User: The target is a thermonuclease family protein from Methylobacteriaceae, possibly a single domain of it: GETVPATAVPPPAPPAPIPSNAGPEVRGVPEVVDTGTLTIRGRTVRLLGVVGEGGALARQLARYLRRREVVCSGDTEMRCRLDGDDLAALIVTAGGARATEDAPPDLVEAEDQARAERAGLWQRER

The starting nanobody is: QVQLVESGGGLVQAGGSLRLSCAASGSLFKHLEVGWYRQAPGKQRELVAAILSDDSRDYADSVKGRFTLSRDNAKNTVYLQMNSLKPEDTAVYYCNVKNFSEYWGQGTQVTVSS

This is the structural model for those sequences.
Amino acid sequence: GETVPATAVPPPAPPAPIPSNAGPEVRGVPEVVDTGTLTIRGRTVRLLGVVGEGGALARQLARYLRRREVVCSGDTEMRCRLDGDDLAALIVTAGGARATEDAPPDLVEAEDQARAERAGLWQRER
Amino acid sequence: QVQLVESGGGLVQAGGSLRLSCAASGSLFKHLEVGWYRQAPGKQRELVAAILSDDSRDYADSVKGRFTLSRDNAKNTVYLQMNSLKPEDTAVYYCNVKNFSEYWGQGTQVTVSS
């Protein structure tokens, strides 16, 4: 038979739902506008430090990110992560975009690596 | 440039096995789509097996149940285990990796004698 429902002790109330990153975080499966610009749940997300490329590179990035969630945080320009790795760094390292003139050092290093490996847009460079 | 080194091809009797390996240089291997294509004389290059960006596997119907694709991200290497080989599997096998650009190995010959 059924047991009588417990009435003595409810589970502890959950803690307050406010995470430390409540303000600027954007999460979802992106649509790719170019290799430096995404749309996530209808919001435009510009990748910090990235000069986006359209055309074939944007289509290749869109195919690669299909059905994959990214997590972005920031203000005017955002840092996004794919499976815990920095998305801008992944894109720049693969030769999918250039770093901006004032990009953070990790993106400058990523571009240097892409150039050295002649990746993506660097396949035709000398 | 991403460089690919293929190994493991050769001559084998029908019913036998071979294991192809493809080692990739470069970073971010875990984020690459990786796979194997083959081309027999006079035929178009065809997909054999691939690991897609969402980690799903795609196998040609002609090899399902006989070939197994795996990868070792620590070694930047993809493997194709080929069992129950048939003369129809004779081809040059090419390693393929891609993200925004597509890279091909030089190919390794697999010959299956009857």

Where does it sit?

Model: Every structure and outcome here is computed, and none comes from an assay. With each chain numbered sequentially, the site covers the target's helical residues around Y64, L90 and A94, plus neighboring loops. The nanobody's CDR1 lies against target Y64, D85 and L90, CDR2 meets Y64 and R68, and CDR3 reaches L61, A94 and Q123.

User: In the first trial, does predicted binding survive K98R/N99L intact?

Model: Yes, and it improves. In CDR3, N99 only grazes target Q60 and A94, whereas L99 packs against Y64, L90 and A94. Leucine plausibly suits this nonpolar patch better than an amide does. R98 brings a like charge near target R63, where K98 has no stable contact. Neither mutation is tested alone, and both enter the incumbent, the best design so far.

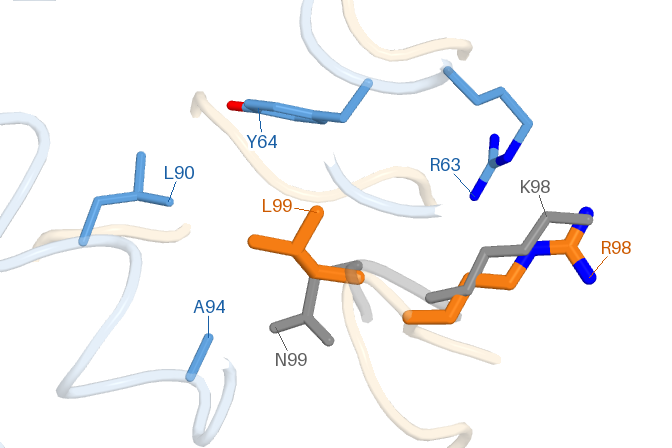
N99L and K98R beside target R63, Y64, L90 and A94, with old side chains gray, new ones orange and target residues blue. In every panel, a dashed line is a polar contact in that particular model; some don't hold up in repeat predictions, and the text doesn't count them.

User: Would H31Y/S56I be expected to raise or lower binding relative to the incumbent?

Model: Raise it, most likely. In CDR1, Y31 keeps histidine's backbone hydrogen bond to target Y64 and its packing on D85 and L90, but drops the side-chain bonds to Y64 and D85. In CDR2, I56 brushes target R67, where serine makes no lasting contact. These contacts do not readily explain the gain. Both mutations carry forward.

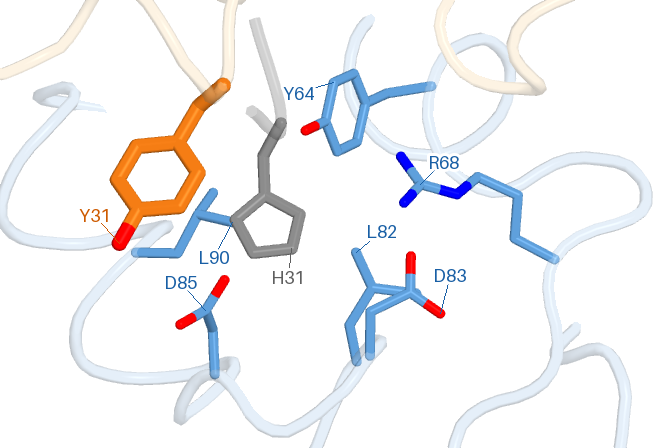
H31Y with target Y64, D85 and L90.

User: Does Y31H/D54Y show enhanced predicted affinity?

Model: No, diminished. H31 regains its hydrogen bonds to target Y64 and D85, but CDR2 trades the D54 salt bridge with target R67 for tyrosine packing on R68. An acid probably suits this arginine-rich loop better, though the reversal at 31 may also cost something. The incumbent stays.

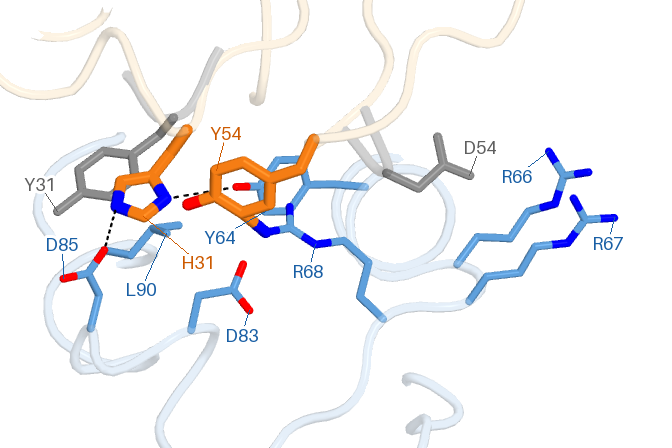
Y31H and D54Y near target Y64, R67, R68 and D85.

User: Does modelled binding hold up under S27N/L32M/F100M?

Model: Yes, and it improves. N27 preserves serine's hydrogen bond to target Q113, and neither residue at 32 steadily touches the target. M100 retains phenylalanine's packing on target L57, L61, A94 and G96, while giving up Q60 and I91. Binder K30 also loses its salt bridge to target D85. Flexible methionine may fit the hydrophobic pocket more comfortably, but no mutation is isolated. All three join the incumbent.

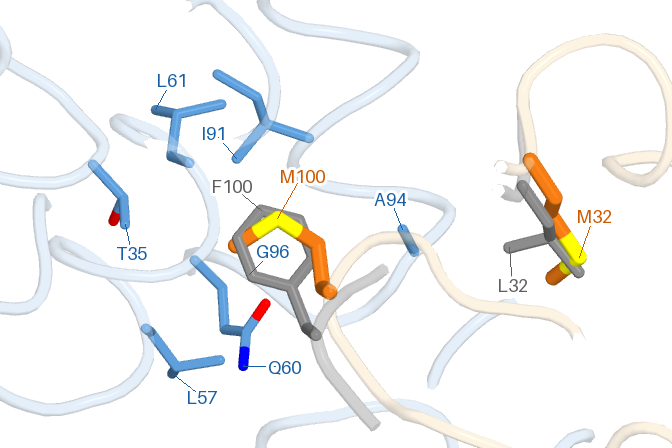
F100M and L32M with target L57, L61, I91, A94 and G96.

User: Should S53E/L99M raise or lower binding?

Model: Lower it, most likely. Binder S53 hydrogen-bonds to the backbone of target Y64, and through its own backbone to R68. E53 merely packs on those residues. M99 keeps leucine's contacts with target Y64 and A94 and also reaches L90, so the lost bonds are the likelier cause. Neither mutation is kept.

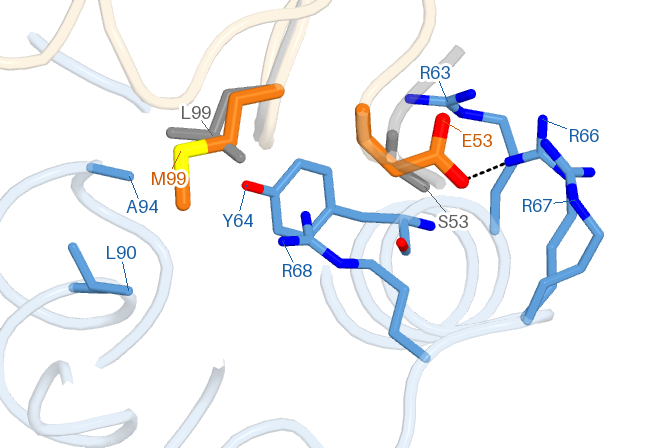
L99M and S53E near target Y64, R68, L90 and A94.

User: Is affinity predicted to rise with L28F/Y31F/M100W?

Model: No, it falls sharply, and no reliable pose emerges. In the incumbent, L28 rests on target T93 and A94, Y31 now hydrogen-bonds to D85, and M100 occupies the pocket by L61. Added bulk at 28 and 100 or the missing hydroxyl at 31 could be responsible. The variant is dropped.

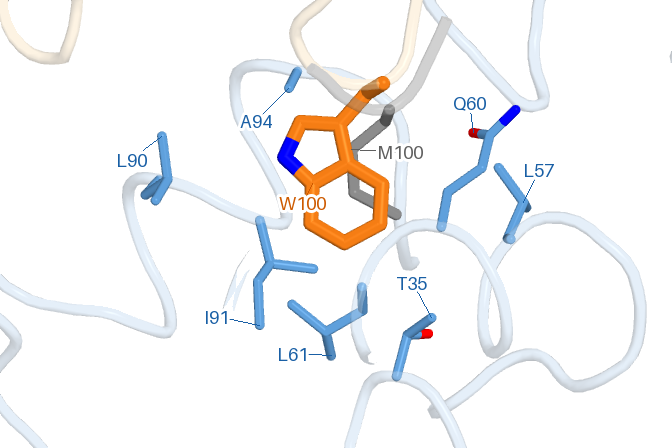
M100W among target L57, L61, I91 and A94.

User: Does binding survive Y31D/S53I in the prediction?

Model: No, it weakens greatly, and the nanobody cannot be placed with confidence. Aspartate would replace the ring at 31 with a negative charge near target D85, while isoleucine lacks the hydroxyl that S53 offers the backbone of target Y64. Either could hurt, and the incumbent stands.

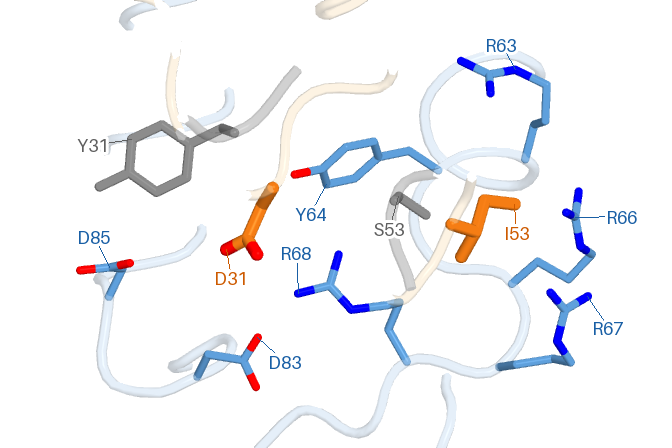
Y31D and S53I laid onto the incumbent's pose, near target Y64, R68 and D85.

User: Which way would L52V/I56R/L99V be expected to move binding?

Model: Far down, most likely. V99 still touches target Y64 but loses A94, perhaps because valine is too short. R56 loses isoleucine's light contact with target R67. V52 makes a backbone hydrogen bond to target R68, where L52 only skims R66. The pose shifts, restoring binder K30's salt bridge to target D85 but stripping S53 of its contacts. Nothing carries forward.

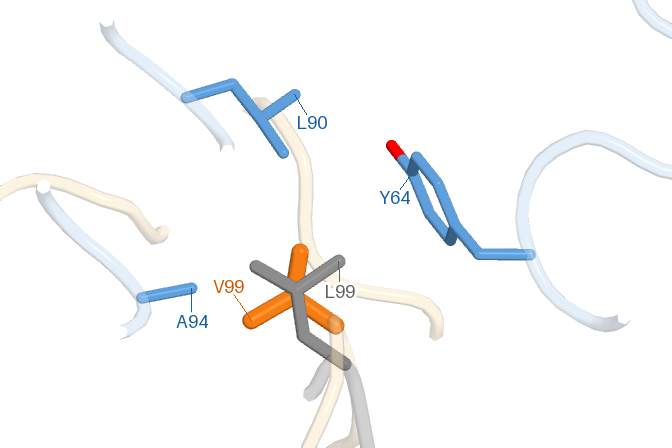
L99V beside target Y64, L90 and A94.

User: Does N27T/S53F/L99W have higher computed affinity than the incumbent?

Model: No, lower. T27 keeps the bond to target Q113, and W99 adds packing on L90 and a backbone hydrogen bond to Q60. F53, however, packs on target R63 and Y64 without serine's hydrogen bonds, and binder Y31 loses its backbone bond to Y64. The large rings may disturb the polar contacts around that tyrosine. The incumbent remains.

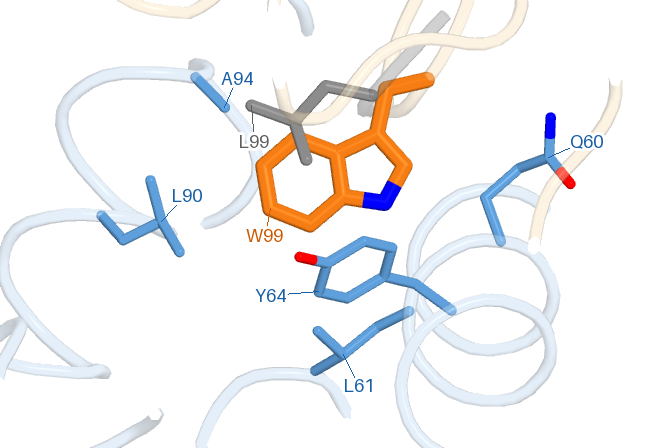
L99W with target Q60, Y64, L90 and A94.

User: Is binding predicted to come through L28F/S53D intact?

Model: No, it weakens severely. F28 packs on target A89, L90 and T93, leaving leucine's contact with A94. D53 loses serine's hydrogen bonds and scarcely reaches target R68, and binder D54's salt bridge to R67 breaks. New contacts from binder K30 to target D85 and from Y31 to target L82 apparently cannot make up for a loosened CDR2. Both mutations are discarded.

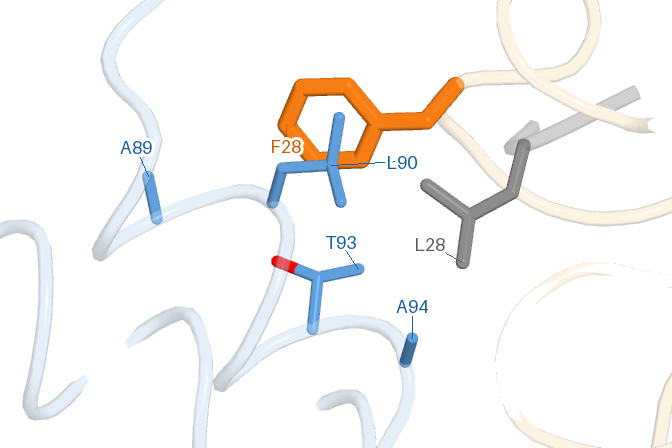
L28F against target A89, L90, T93 and A94.

User: Would Y31H/M100F be expected to strengthen or weaken binding?

Model: Weaken it, most likely by a lot. Both mutations restore starting residues. H31 keeps tyrosine's packing and backbone bond but lacks its hydrogen bond to target D85, while F100 adds target I91 to methionine's contacts. Such modest differences hardly explain so large a drop. Y31 and M100 stay.

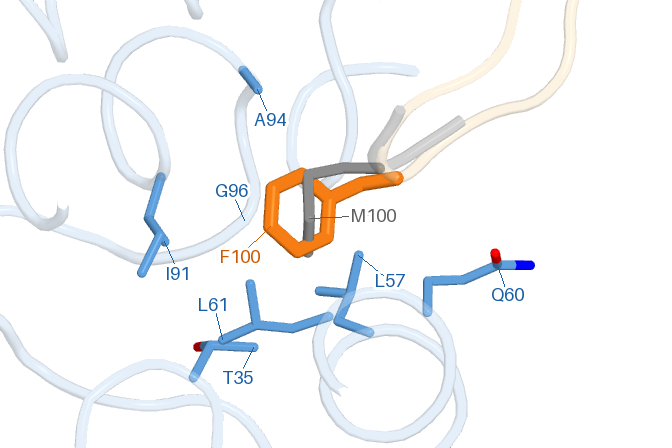
M100F among target L57, L61, I91 and A94.

User: Does Y31V/M100F enhance modelled affinity?

Model: No, it is greatly diminished. V31 retains the backbone bond to target Y64 and packing on L90, but loses D85 altogether. F100 adds target Q60 and I91. Binder N27 swaps its bond to target Q113 for a backbone bond to E117, and R98 leaves target R63. Extra contacts at 100 again fail to rescue a design without Y31, so the incumbent holds.

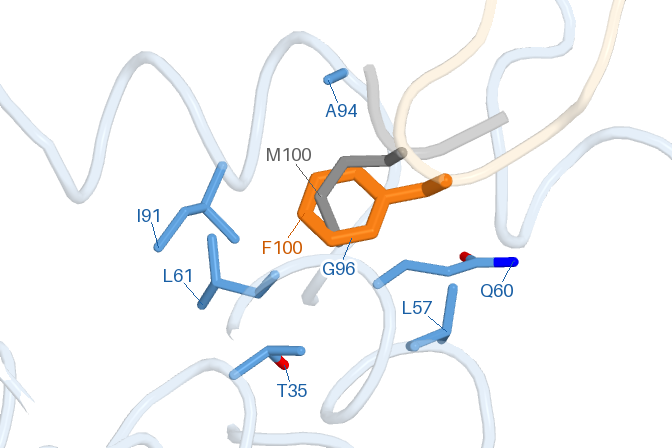
M100F with target L57, Q60, L61, I91 and A94.

User: Does predicted binding withstand L52M/D54E/R98M?

Model: No, it weakens greatly. M52 just grazes target R66 and R68. E54 keeps the charge but loses the salt bridge to target R67, suggesting that side-chain length matters. M98 packs on target Q60 instead of R63, removing the like-charge pairing, but binder S53 loses its hold on target Y64 and R68. The disrupted CDR2 is a plausible cause, and the variant is set aside.

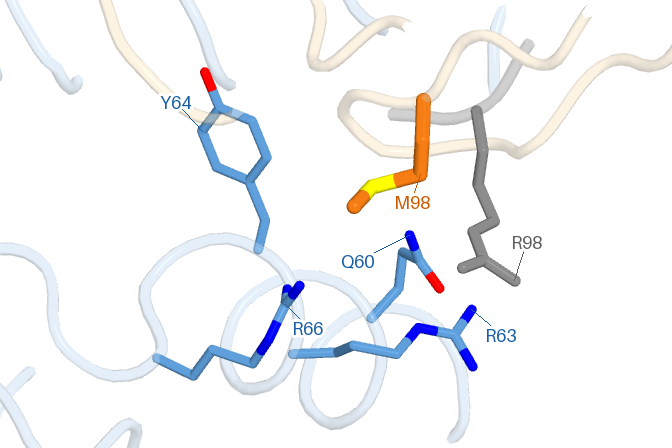
R98M near target Q60 and R63.

User: Is I56Y/L99H expected to raise or lower binding?

Model: Lower it, most likely by a wide margin. Y56 loses the faint contact with target R67. H99 touches target Y64 and A94 just as leucine does, so contacts alone say little, though a polar ring may suit that nonpolar surface poorly. The incumbent is unchanged.

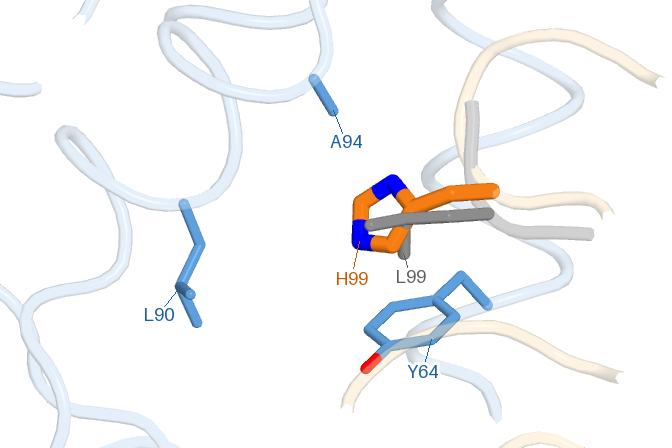
L99H beside target Y64, L90 and A94.

User: Does E33W/L52G/L99I show improved affinity in the prediction?

Model: No, it is much reduced, with no trustworthy pose. Tryptophan cannot make the salt bridge from CDR1's E33 to target R63, glycine may make CDR2 floppier, and isoleucine branches closer to the backbone than L99 does. Their effects cannot be separated, and none is adopted.

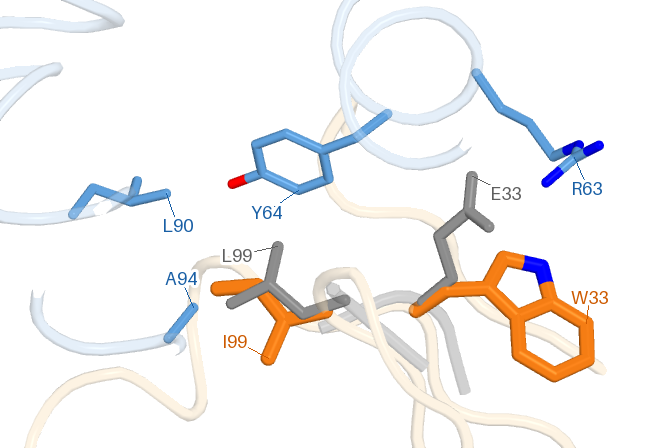
L99I and E33W with target R63, Y64, L90 and A94.

User: Is computed binding preserved with L52Q/L99Y?

Model: No, it weakens. Q52 turns a glancing contact with target R66 into a hydrogen bond, and Y99 adds L90 to the packing on target Y64 and A94. These gains leave the decline unexplained, and both leucines are retained.

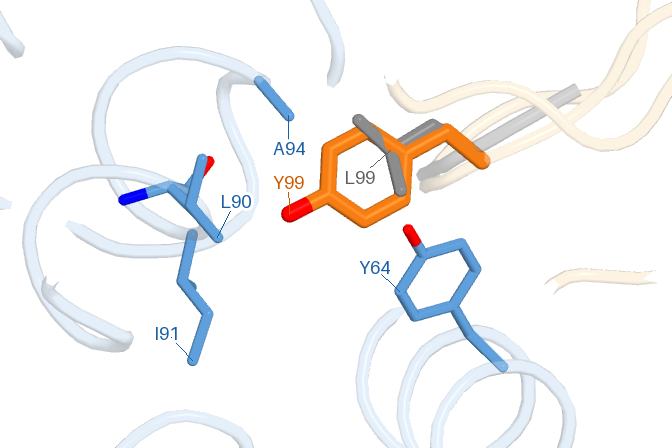
L99Y against target Y64, L90 and A94.

User: Would Y31S/I56P/S101Y be expected to raise or lower binding?

Model: Lower it steeply, most likely, and no dependable pose is found. Serine at 31 lacks the ring that packs on target D85 and L90, and proline constrains the CDR2 backbone. Tyrosine at 101 may be too large to reproduce serine's hydrogen bonds to target Q123 and the G120 backbone. The incumbent stays.

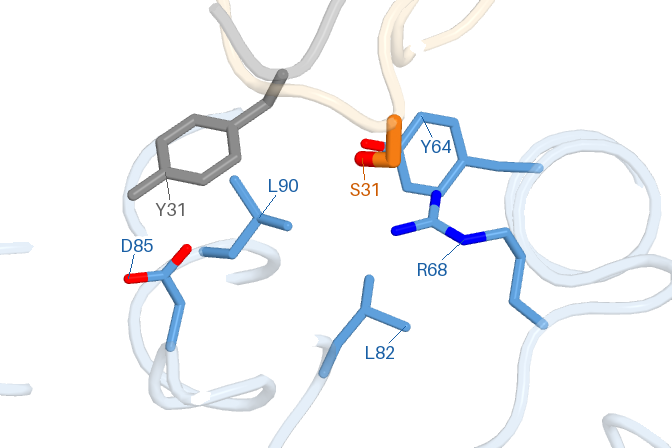
Y31S laid onto the incumbent's pose, near target Y64, D85 and L90.

User: Which design is best overall?

Model: The trial 4 design, carrying S27N/H31Y/L32M/S56I/K98R/N99L/F100M. It is predicted to bind far better than the start, with a confidently modelled interface. Its sequence is: QVQLVESGGGLVQAGGSLRLSCAASGNLFKYMEVGWYRQAPGKQRELVAAILSDDIRDYADSVKGRFTLSRDNAKNTVYLQMNSLKPEDTAVYYCNVRLMSEYWGQGTQVTVSS

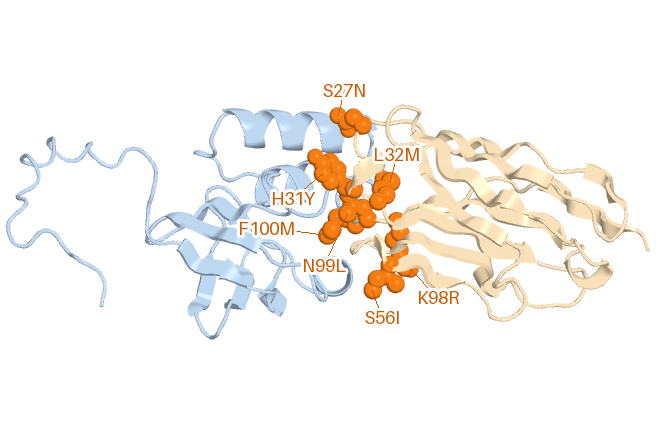
The whole final complex, with the target pale blue, the binder pale orange and side chains that differ from the start as orange spheres.

User: What does this target want from a binder?

Model: The predictions favor medium-sized hydrophobic side chains against the helices: binder L28 on target T93 and A94, L99 on Y64 and A94, and M100 in the pocket formed by L57, L61, A94 and G96. At 31 they favor tyrosine, which packs on target L90 and hydrogen-bonds to D85.

Around that core, they favor compact polar residues: binder S53 bonding to target Y64 and R68, N27 to Q113, and S101 to G120 and Q123. Two binder acids meet target arginines, E33 pairing with R63 and D54 with R67.

They disfavor replacing Y31, S53 or D54, putting aromatic rings at 28, 99 or 100, and using valine or isoleucine at 99. Extra contacts alone do not guarantee better predicted binding. Since every trial combines mutations, these preferences for individual positions remain inferences.